# A nanobody against a Salipiger aestuarii repeat protein

The target is a repeat protein of the TIGR01451 family from Salipiger aestuarii, possibly a single domain of it: MPTKHDIPDYRHGETLQLSVTLSNDGGPVTSGTVVFRAGQRGQAALVELPLTHAGSGLWTLDANASALAPLTSGAVFGYEIWETASARVFLTGELRVNRSLSVPT

The starting nanobody, numbered sequentially along its chain, is: QVQLVESGGGLVQAGGSLRLSCAASGSSGLFIPMGWYRQAPGKQRDFLAVITDTGTANYADSVKGRFTISRDNAKNTAYLQMNSLKVEDTAVYYCAAKIAFTEDPDYWGQGTQVTVSS

The two are predicted to dock like this:
């Protein structure tokens, strides 16, 4: 079963950085395509971004603001971290997108 | 309340082809991912294929090169094209799917029988 983890305060216009450790019955997940997906409930993903394997089952996302632009401020989206080959969902949760108080460059 | 309905099963001779369809009855959201499984009598249910909303597909080794999964997002429907069928492909074939970005349990169809005769 996927682990539930909510992201309560992503500020629109900022970088989103995530790190997760992924494992299965055979130990750490060290290969394959792992993606972060976000969108509205019951709808196609608005964003789909690859994670990078950093060793020993550690996977990282470093998404810039342009990649996350479709996630408009003031909304809550669903997100999933997913291995595409098996369609296995490792993480699921809500992502709350808040307005930035300053304009980044 | 949402159920998946498989169709396209039946009797076919070895070497033949069938195309299975999986459509939602009373759908309330897009299914991502969608997949096909099968279960022969007395055996565990086996994974066959899975497809995402972008068309990325993956297959069990036992069916690579013979089976093709596809989907029509507008119809929220998945298909399994089965070619070069063998007697060992005889099973009940199930569709399974998840409604995107929900905590709902996976949805399963009731299954469709495929029988391959020699």
């Amino acid at each position: 079963m996927p682990t539930k983890h909510d992201i309560p305060d992503y500020r629109h216009g900022e970088t989103l950085q995530l790190s997760v450790t992924l494992s299965n019955d055979g130990g750490p997940v060290t290969s394959g395509t792992v993606v972060f997906r976000a969108g509205q409930r019951g709808q196609a993903a608005l964003v789909e971004l690859p994670l990078t394997h950093a060793g020993s089952g550690l996977w990282t996302l470093d998404a810039n603001a342009s990649a996350l632009a479709p996630l408009t401020s003031g909304a809550v989206f669903g997100y999933e971290i997913w291995e595409t080959a098996s369609a296995r969902v490792f993480l699921t949760g809500e992502l709350r997108v808040n307005r930035s108080l300053s304009v980044p460059t | 309340q949402v159920q998946l309905v498989e169709s396209g099963g039946g009797l076919v001779q070895a070497g033949g082809s069938l195309r299975l369809s999986c459509a939602a009855s009373g759908s309330s959201g897009l299914f991502i991912p969608m997949g096909w499984y099968r279960q022969a009598p007395g055996k565990q249910r086996d994974f066959l294929a899975v497809i995402t909303d972008t068309g990325t597909a993956n297959y069990a080794d036992s069916v690579k090169g013979r089976f093709t999964i596809s989907r029509d997002n507008a119809k929220n429907t998945a298909y399994l094209q089965m070619n070069s069928l063998k007697v060992e492909d005889t099973a009940v074939y199930y569709c399974a799917a998840k409604i995107a970005f929900t905590e709902d349990p996976d949805y399963w169809g009731q299954g469709t029988q495929v029988t391959v005769s020699s």

All structures and binding outcomes here are computed predictions, not laboratory measurements.

## CDR3 and CDR2

The first step is Phe101His in the binder's CDR3. The starting design has no reliable pose, so Phe101 has no known partners. Modeling suggests that the binder loses affinity. Histidine is smaller and more polar, but the variant cannot be placed confidently either, so contacts offer no explanation.

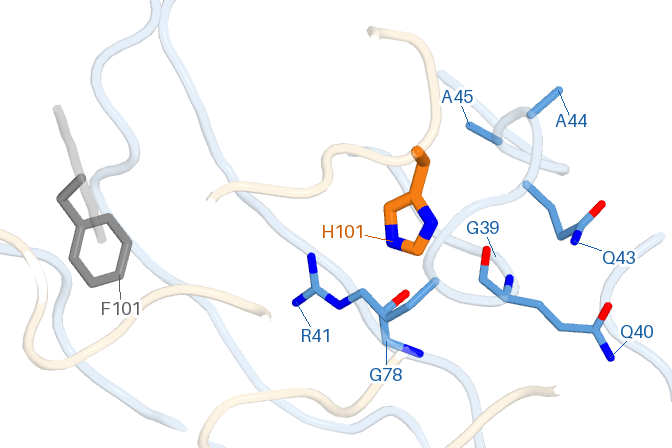
Phe101His near target Gly39, Gln40 and Gly78, with the old binder laid onto the new pose, the old side chain gray, the new one orange and target residues blue. These views use one predicted model apiece and draw its polar contacts as dashes; the text counts only contacts that most of the models share.

Val50Thr swaps a methyl for a hydroxyl at a CDR2 position whose contacts are also unknown. Scoring suggests poorer binding. The pose remains uncertain and the cause unclear, so the starting sequence stays as the working design.

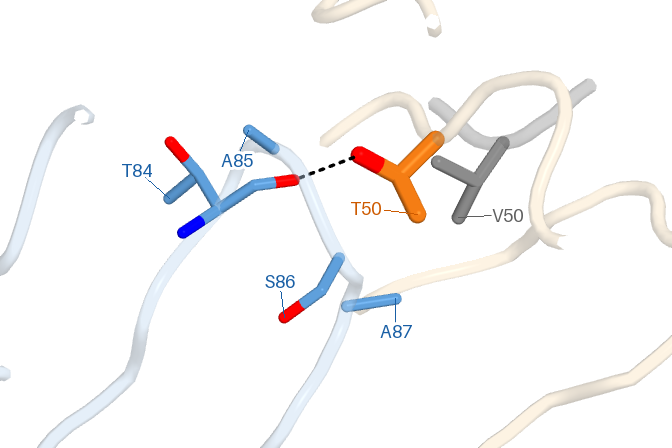
Val50Thr near target Thr84, Ala85, Ser86 and Ala87.

Asp53Ser/Phe101Ile removes a charge from CDR2 and an aromatic ring from CDR3, neither with established partners. If these changes are made, binding is likely to be poorer. No dependable pose emerges, their effects cannot be separated, and both are dropped.

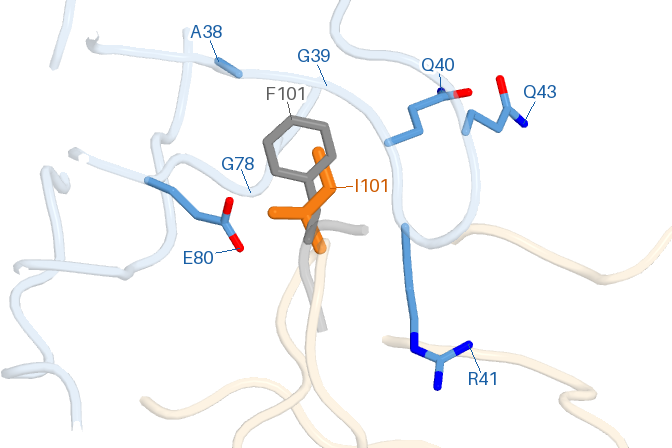
Phe101Ile near target Ala38, Gly39, Gln40 and Glu80.

Ala100Pro alters CDR3 beside Phe101, again with no contacts to go on. Modeling suggests a gain in affinity. A credible pose appears, in which Pro100 rests against target Gly42 and shares a backbone hydrogen bond with it. Proline restricts the backbone and may settle the loop into a suitable shape. This becomes the working design.

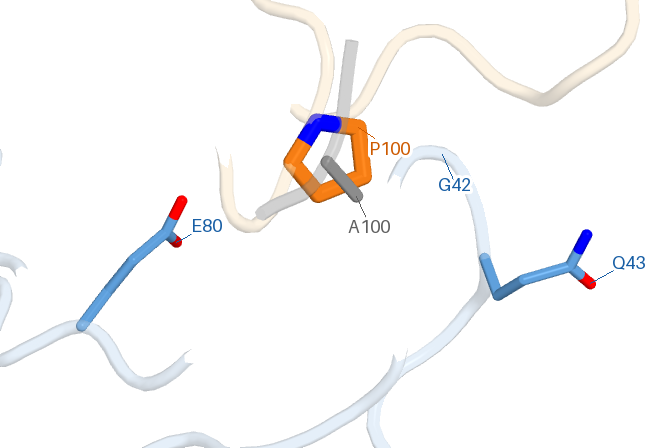
Ala100Pro near target Gly42, Gln43 and Glu80.

Asp53Glu lengthens a CDR2 acid that only grazes target Ala44. Scoring suggests essentially unchanged binding. Glu53 forms a salt bridge with target Arg37, packs against Ala44 and hydrogen-bonds to the Ala45 backbone, while binder Thr54 and Thr56 gain hydrogen bonds to target Glu48. However, binder Leu30 and Pro100 lose contacts with target Gly42, and binder Asn58 leaves target Ala85. Gains and losses may cancel, and Asp53 stays.

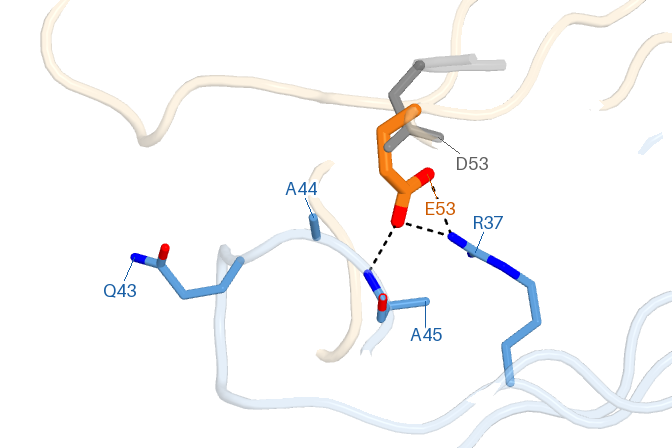
Asp53Glu near target Arg37, Ala44 and Ala45.

## CDR1 and its neighboring loops

Leu30Phe/Phe101Asn/Asp104Leu alters CDR1 and CDR3 together. Leu30 has a backbone hydrogen bond to target Gly42 and touches Ala44. Phe101 lies across target Arg37 to Gln40, Ala45 and Gly78 to Glu80, its backbone hydrogen-bonding to Glu80. Asp104 pairs with target Arg41. With these changes, binding is likely to be far poorer. The pose becomes unreliable, plausibly because a broad packing surface and a salt bridge go at once. The set is discarded.

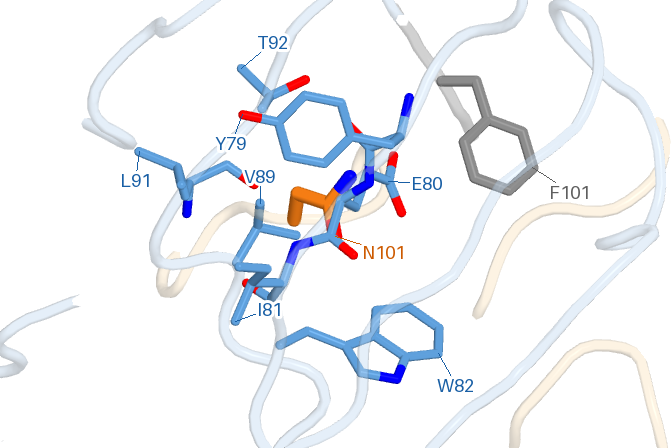
Phe101Asn, with the variant laid onto the earlier pose, near target Tyr79, Glu80 and Trp82.

Pro33Arg replaces a CDR1 residue that leans on target Trp82. Modeling suggests that the binder gains affinity. Arg33 keeps that contact and adds a salt bridge to target Glu80, which probably outweighs its closeness to the positive target Arg37. Binder Gly29 and Phe31 now engage target Gly42 and Gln43, although Leu30 and Phe101 each lose a backbone hydrogen bond. Arg33 joins the working design.

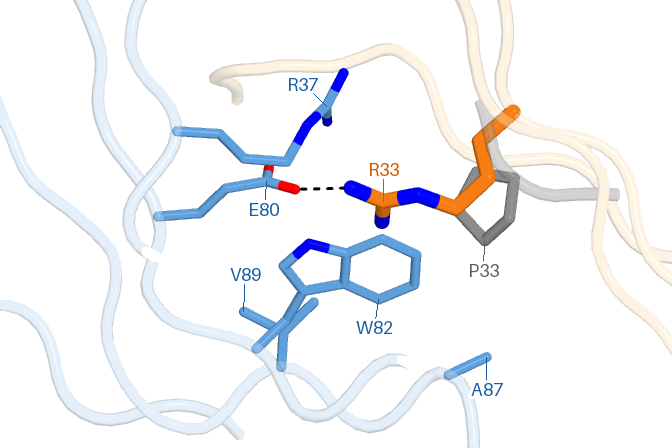
Pro33Arg near target Arg37, Glu80 and Trp82.

Asp53Gly removes a CDR2 side chain that, in the current pose, pairs with target Arg37, touches Ala44 and hydrogen-bonds to the Ala45 backbone. Scoring suggests much poorer binding. No trustworthy pose remains. Glycine cannot supply the charge and may also loosen the loop, so this single change points to Asp53 as an anchor. The aspartate is retained.

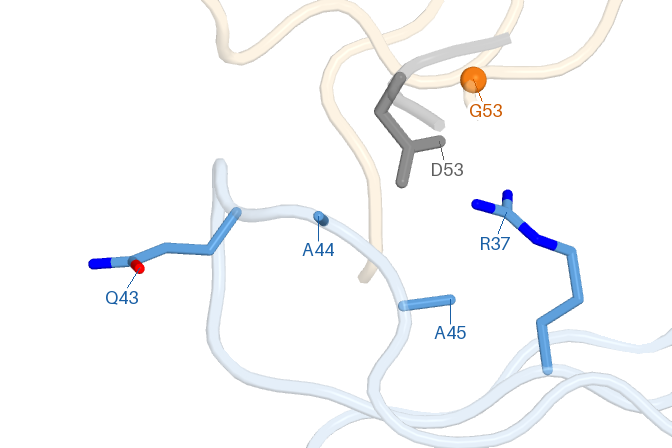
Asp53Gly near target Arg37, Ala44 and Ala45.

## CDR2 and the flanks of CDR3

Val50Phe/Thr52Tyr/Asn58Gly reshapes CDR2, where Val50 contacts target Trp82 and Ala87, Thr52 contacts Trp82, and Asn58 contacts Thr84. If it is made, binding is likely to be far weaker. The model no longer settles on a pose. Two large rings may crowd the target tryptophan, though the glycine could also contribute. None is kept.

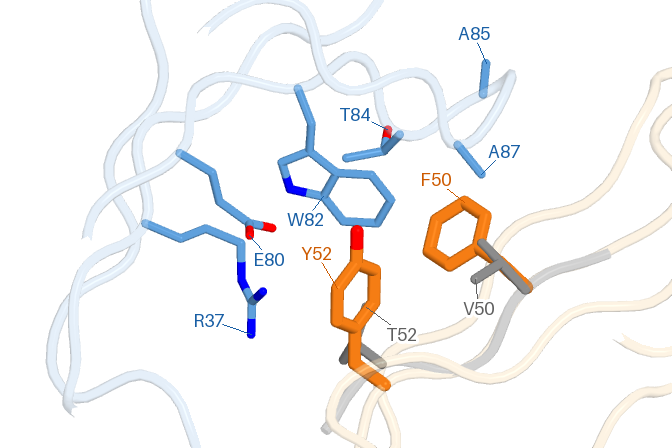
Thr52Tyr and Val50Phe, with the variant laid onto the earlier pose, near target Trp82, Thr84 and Ala87.

Ile99Leu/Glu103Asp makes two conservative changes in CDR3. Ile99 brushes target Gly42, and Glu103 lies against target Lys4 in a salt bridge. Modeling suggests a large loss of affinity, and the pose becomes uncertain. A shorter acid might miss the lysine, or leucine might alter the loop's shape, but the contacts do not account for so large an effect. Both are dropped.

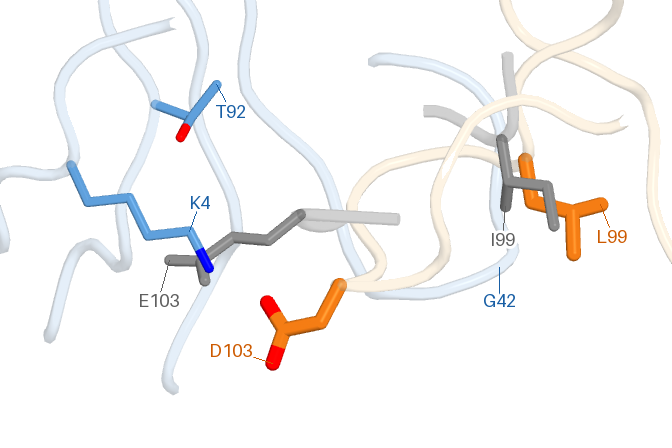
Glu103Asp and Ile99Leu near target Lys4, Gly42 and Thr92.

Asn58Tyr/Lys98Arg changes a CDR2 residue touching target Thr84 and a CDR3 residue with no lasting contact. Scoring suggests better binding. Tyr58 covers target Trp82 as well as Thr84, while Arg98 forms a salt bridge with target Glu80 and packs against Val89. Binder Phe101 regains its backbone hydrogen bond to target Glu80, and binder Arg33 comes off the tryptophan. Either the added ring or the new charge pair could be responsible, and both are carried forward.

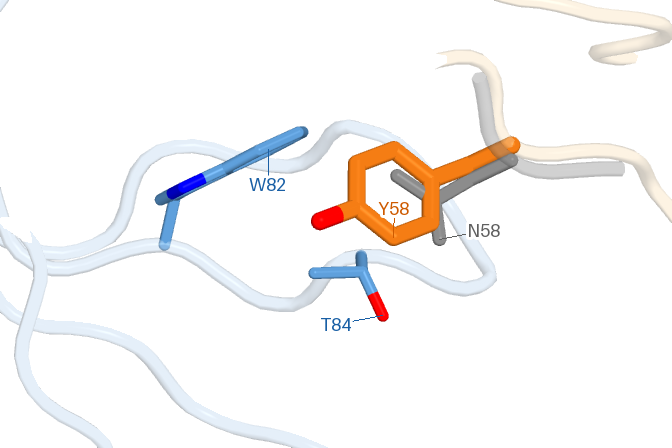
Asn58Tyr near target Trp82 and Thr84.

## Around the target's Gly42 loop

Leu30Ala/Asp53Glu/Thr54Leu spans CDR1 and CDR2. Leu30 rests on target Gly42, Asp53 holds target Arg37, Ala44 and Ala45, and Thr54 skims those three and Glu48. With these changes, binding is likely to be poorer. Glu53 preserves the aspartate's contacts, but Ala30 makes no stable contact and Leu54 hardly reaches the target. Binder Gly29 and Pro100 also lose contacts with target Gln43 and Gly42, respectively. A looser hold on that loop may explain the result, and the working design stands.

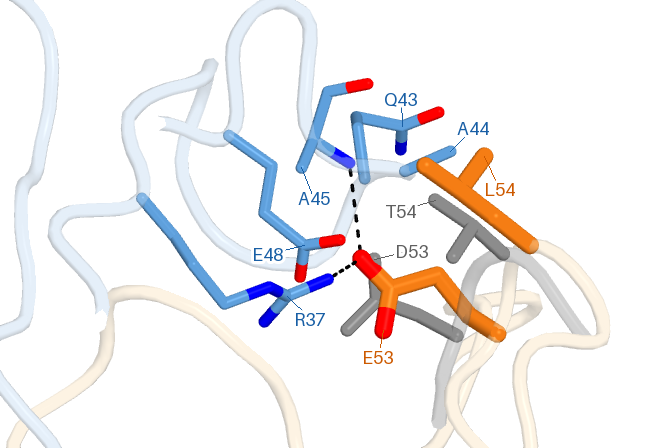
Asp53Glu and Thr54Leu near target Arg37, Ala44, Ala45 and Glu48.

Gly29Ser adds a side chain where the CDR1 backbone hydrogen-bonds to target Gln43. Modeling suggests that the binder loses affinity. Ser29 bonds to the target Gly42 backbone instead, and binder Phe31 loses its own backbone bond to that residue. Glycine may permit a conformation that fits the two loops together better, and it stays.

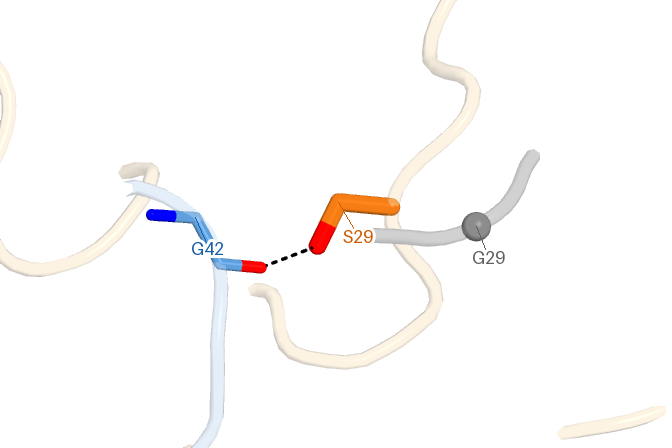
Gly29Ser near target Gly42.

Tyr58Arg/Ile99Val/Phe101His alters CDR2 and CDR3. Tyr58 covers target Trp82 and Thr84, Ile99 grazes target Gly42, and Phe101 spans the target patch around Gly39 and Tyr79. Scoring suggests much poorer binding. The pose shifts and CDR1 rearranges its contacts. Arg58 moves to target Ser86, and Val99 meets target Arg41. His101 adds hydrogen bonds to target Gln40, Gln43 and Glu80 but stops packing against Tyr79 and Glu80. The polar contacts may not repay the lost aromatic packing at binder positions 58 and 101. The set is discarded.

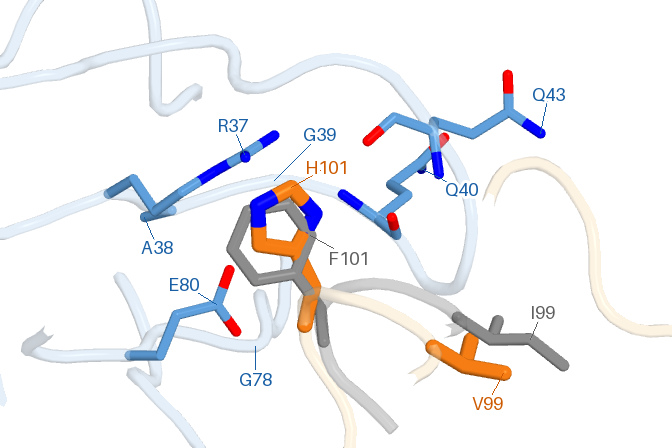
Phe101His and Ile99Val near target Arg37, Gln40, Gln43 and Glu80.

## Facing the target's Glu48 and Glu80

Arg33Pro/Thr54Glu/Arg98Tyr involves all three CDRs. Arg33 now hydrogen-bonds to the target Ala87 backbone, Thr54 lightly touches the target around Ala44 and Glu48, and Arg98 engages target Glu80 and Val89. If these changes are made, binding is likely to be far poorer. No reliable pose survives. Removing both arginines that have paired with target Glu80 is a plausible cause, though no change is isolated. None is adopted.

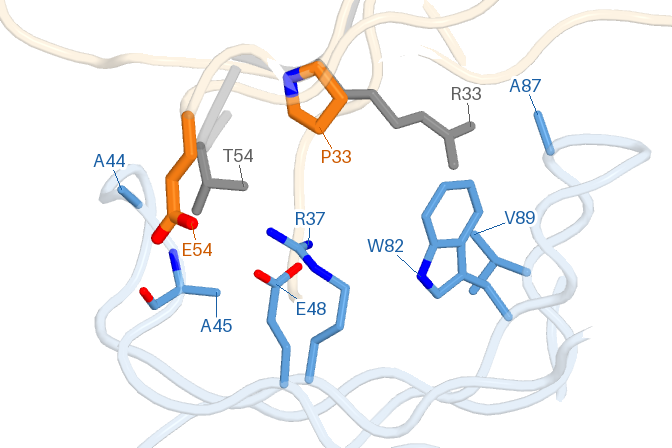
Thr54Glu and Arg33Pro, with the variant laid onto the earlier pose, near target Arg37, Glu48 and Trp82.

Thr54Glu/Tyr58His/Pro100Ser changes the lightly engaged Thr54, the Tyr58 ring on target Trp82 and Thr84, and the Pro100 that packs and hydrogen-bonds with target Gly42. Modeling suggests that the binder gains affinity. The new side chains do not explain why: Glu54 sits near the like-charged target Glu48, His58 keeps only target Thr84, and Ser100 just grazes target Arg41. The benefit may come from CDR1, where Leu30 recovers its backbone bond to target Gly42 and packs against Gln43 and Ala44, replacing contacts made by binder Gly29 and Phe31. All three changes are kept.

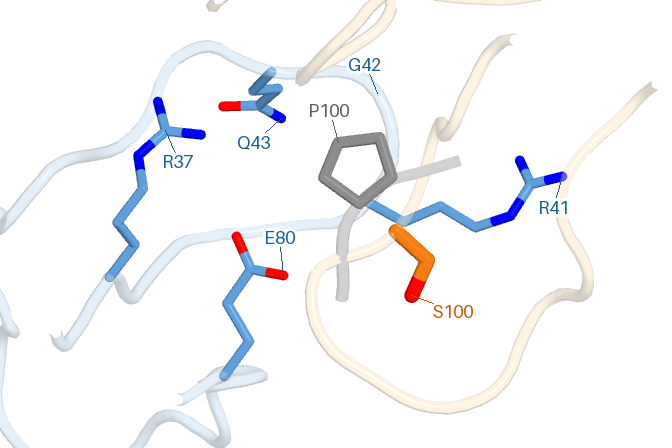
Pro100Ser near target Arg41, Gly42 and Gln43.

## The whole interface

The best design carries Pro33Arg/Thr54Glu/Asn58His/Lys98Arg/Ala100Ser. It has a confidently modeled interface and is predicted to bind far better than the start.

Its sequence is: QVQLVESGGGLVQAGGSLRLSCAASGSSGLFIRMGWYRQAPGKQRDFLAVITDEGTAHYADSVKGRFTISRDNAKNTAYLQMNSLKVEDTAVYYCAARISFTEDPDYWGQGTQVTVSS

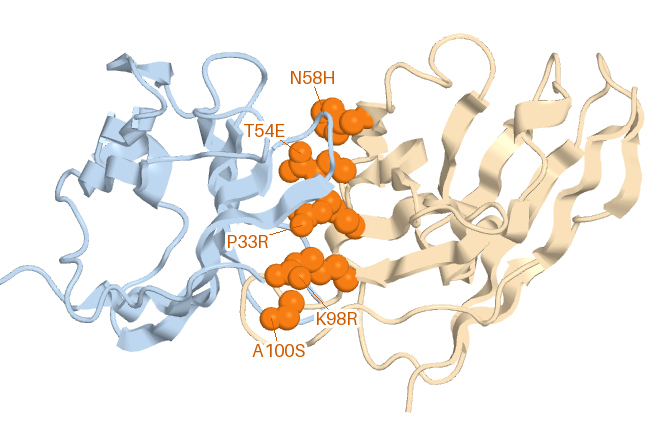
The final complex, with the target pale blue, the binder pale orange and side chains that differ from the start shown as orange spheres.

The predictions favor a binder that complements the target's charges. Binder Arg33 and Arg98 both pair with target Glu80, and binder Asp104 pairs with target Arg41. Binder position 53 needs an acid facing target Arg37: glutamate performs comparably to aspartate, whereas glycine is strongly disfavored.

They also favor phenylalanine at binder position 101, spread over target Arg37 to Gln40 and Gly78 to Glu80. Every variant replacing it fares worse, though most carry other changes. Compact binder Val50 and Thr52 suit target Trp82, with framework Phe47 alongside on target Ala85 to Ala87. The target's Gly42 loop is held by backbone hydrogen bonds and hydrophobic packing from binder Leu30 and Ile99, and glycine is preferred to serine at binder position 29. Binder positions 54, 58 and 100 accept more than one kind of side chain.

The predictions argue against stripping away the charged anchors, placing large rings at both binder positions 50 and 52, or trading the Phe101 ring for polar contacts. Like charges remain between binder Glu54 and target Glu48, binder Glu103 and target Glu94, and binder Arg33 and target Arg37; these appear tolerated, but nothing shows that the repulsion helps.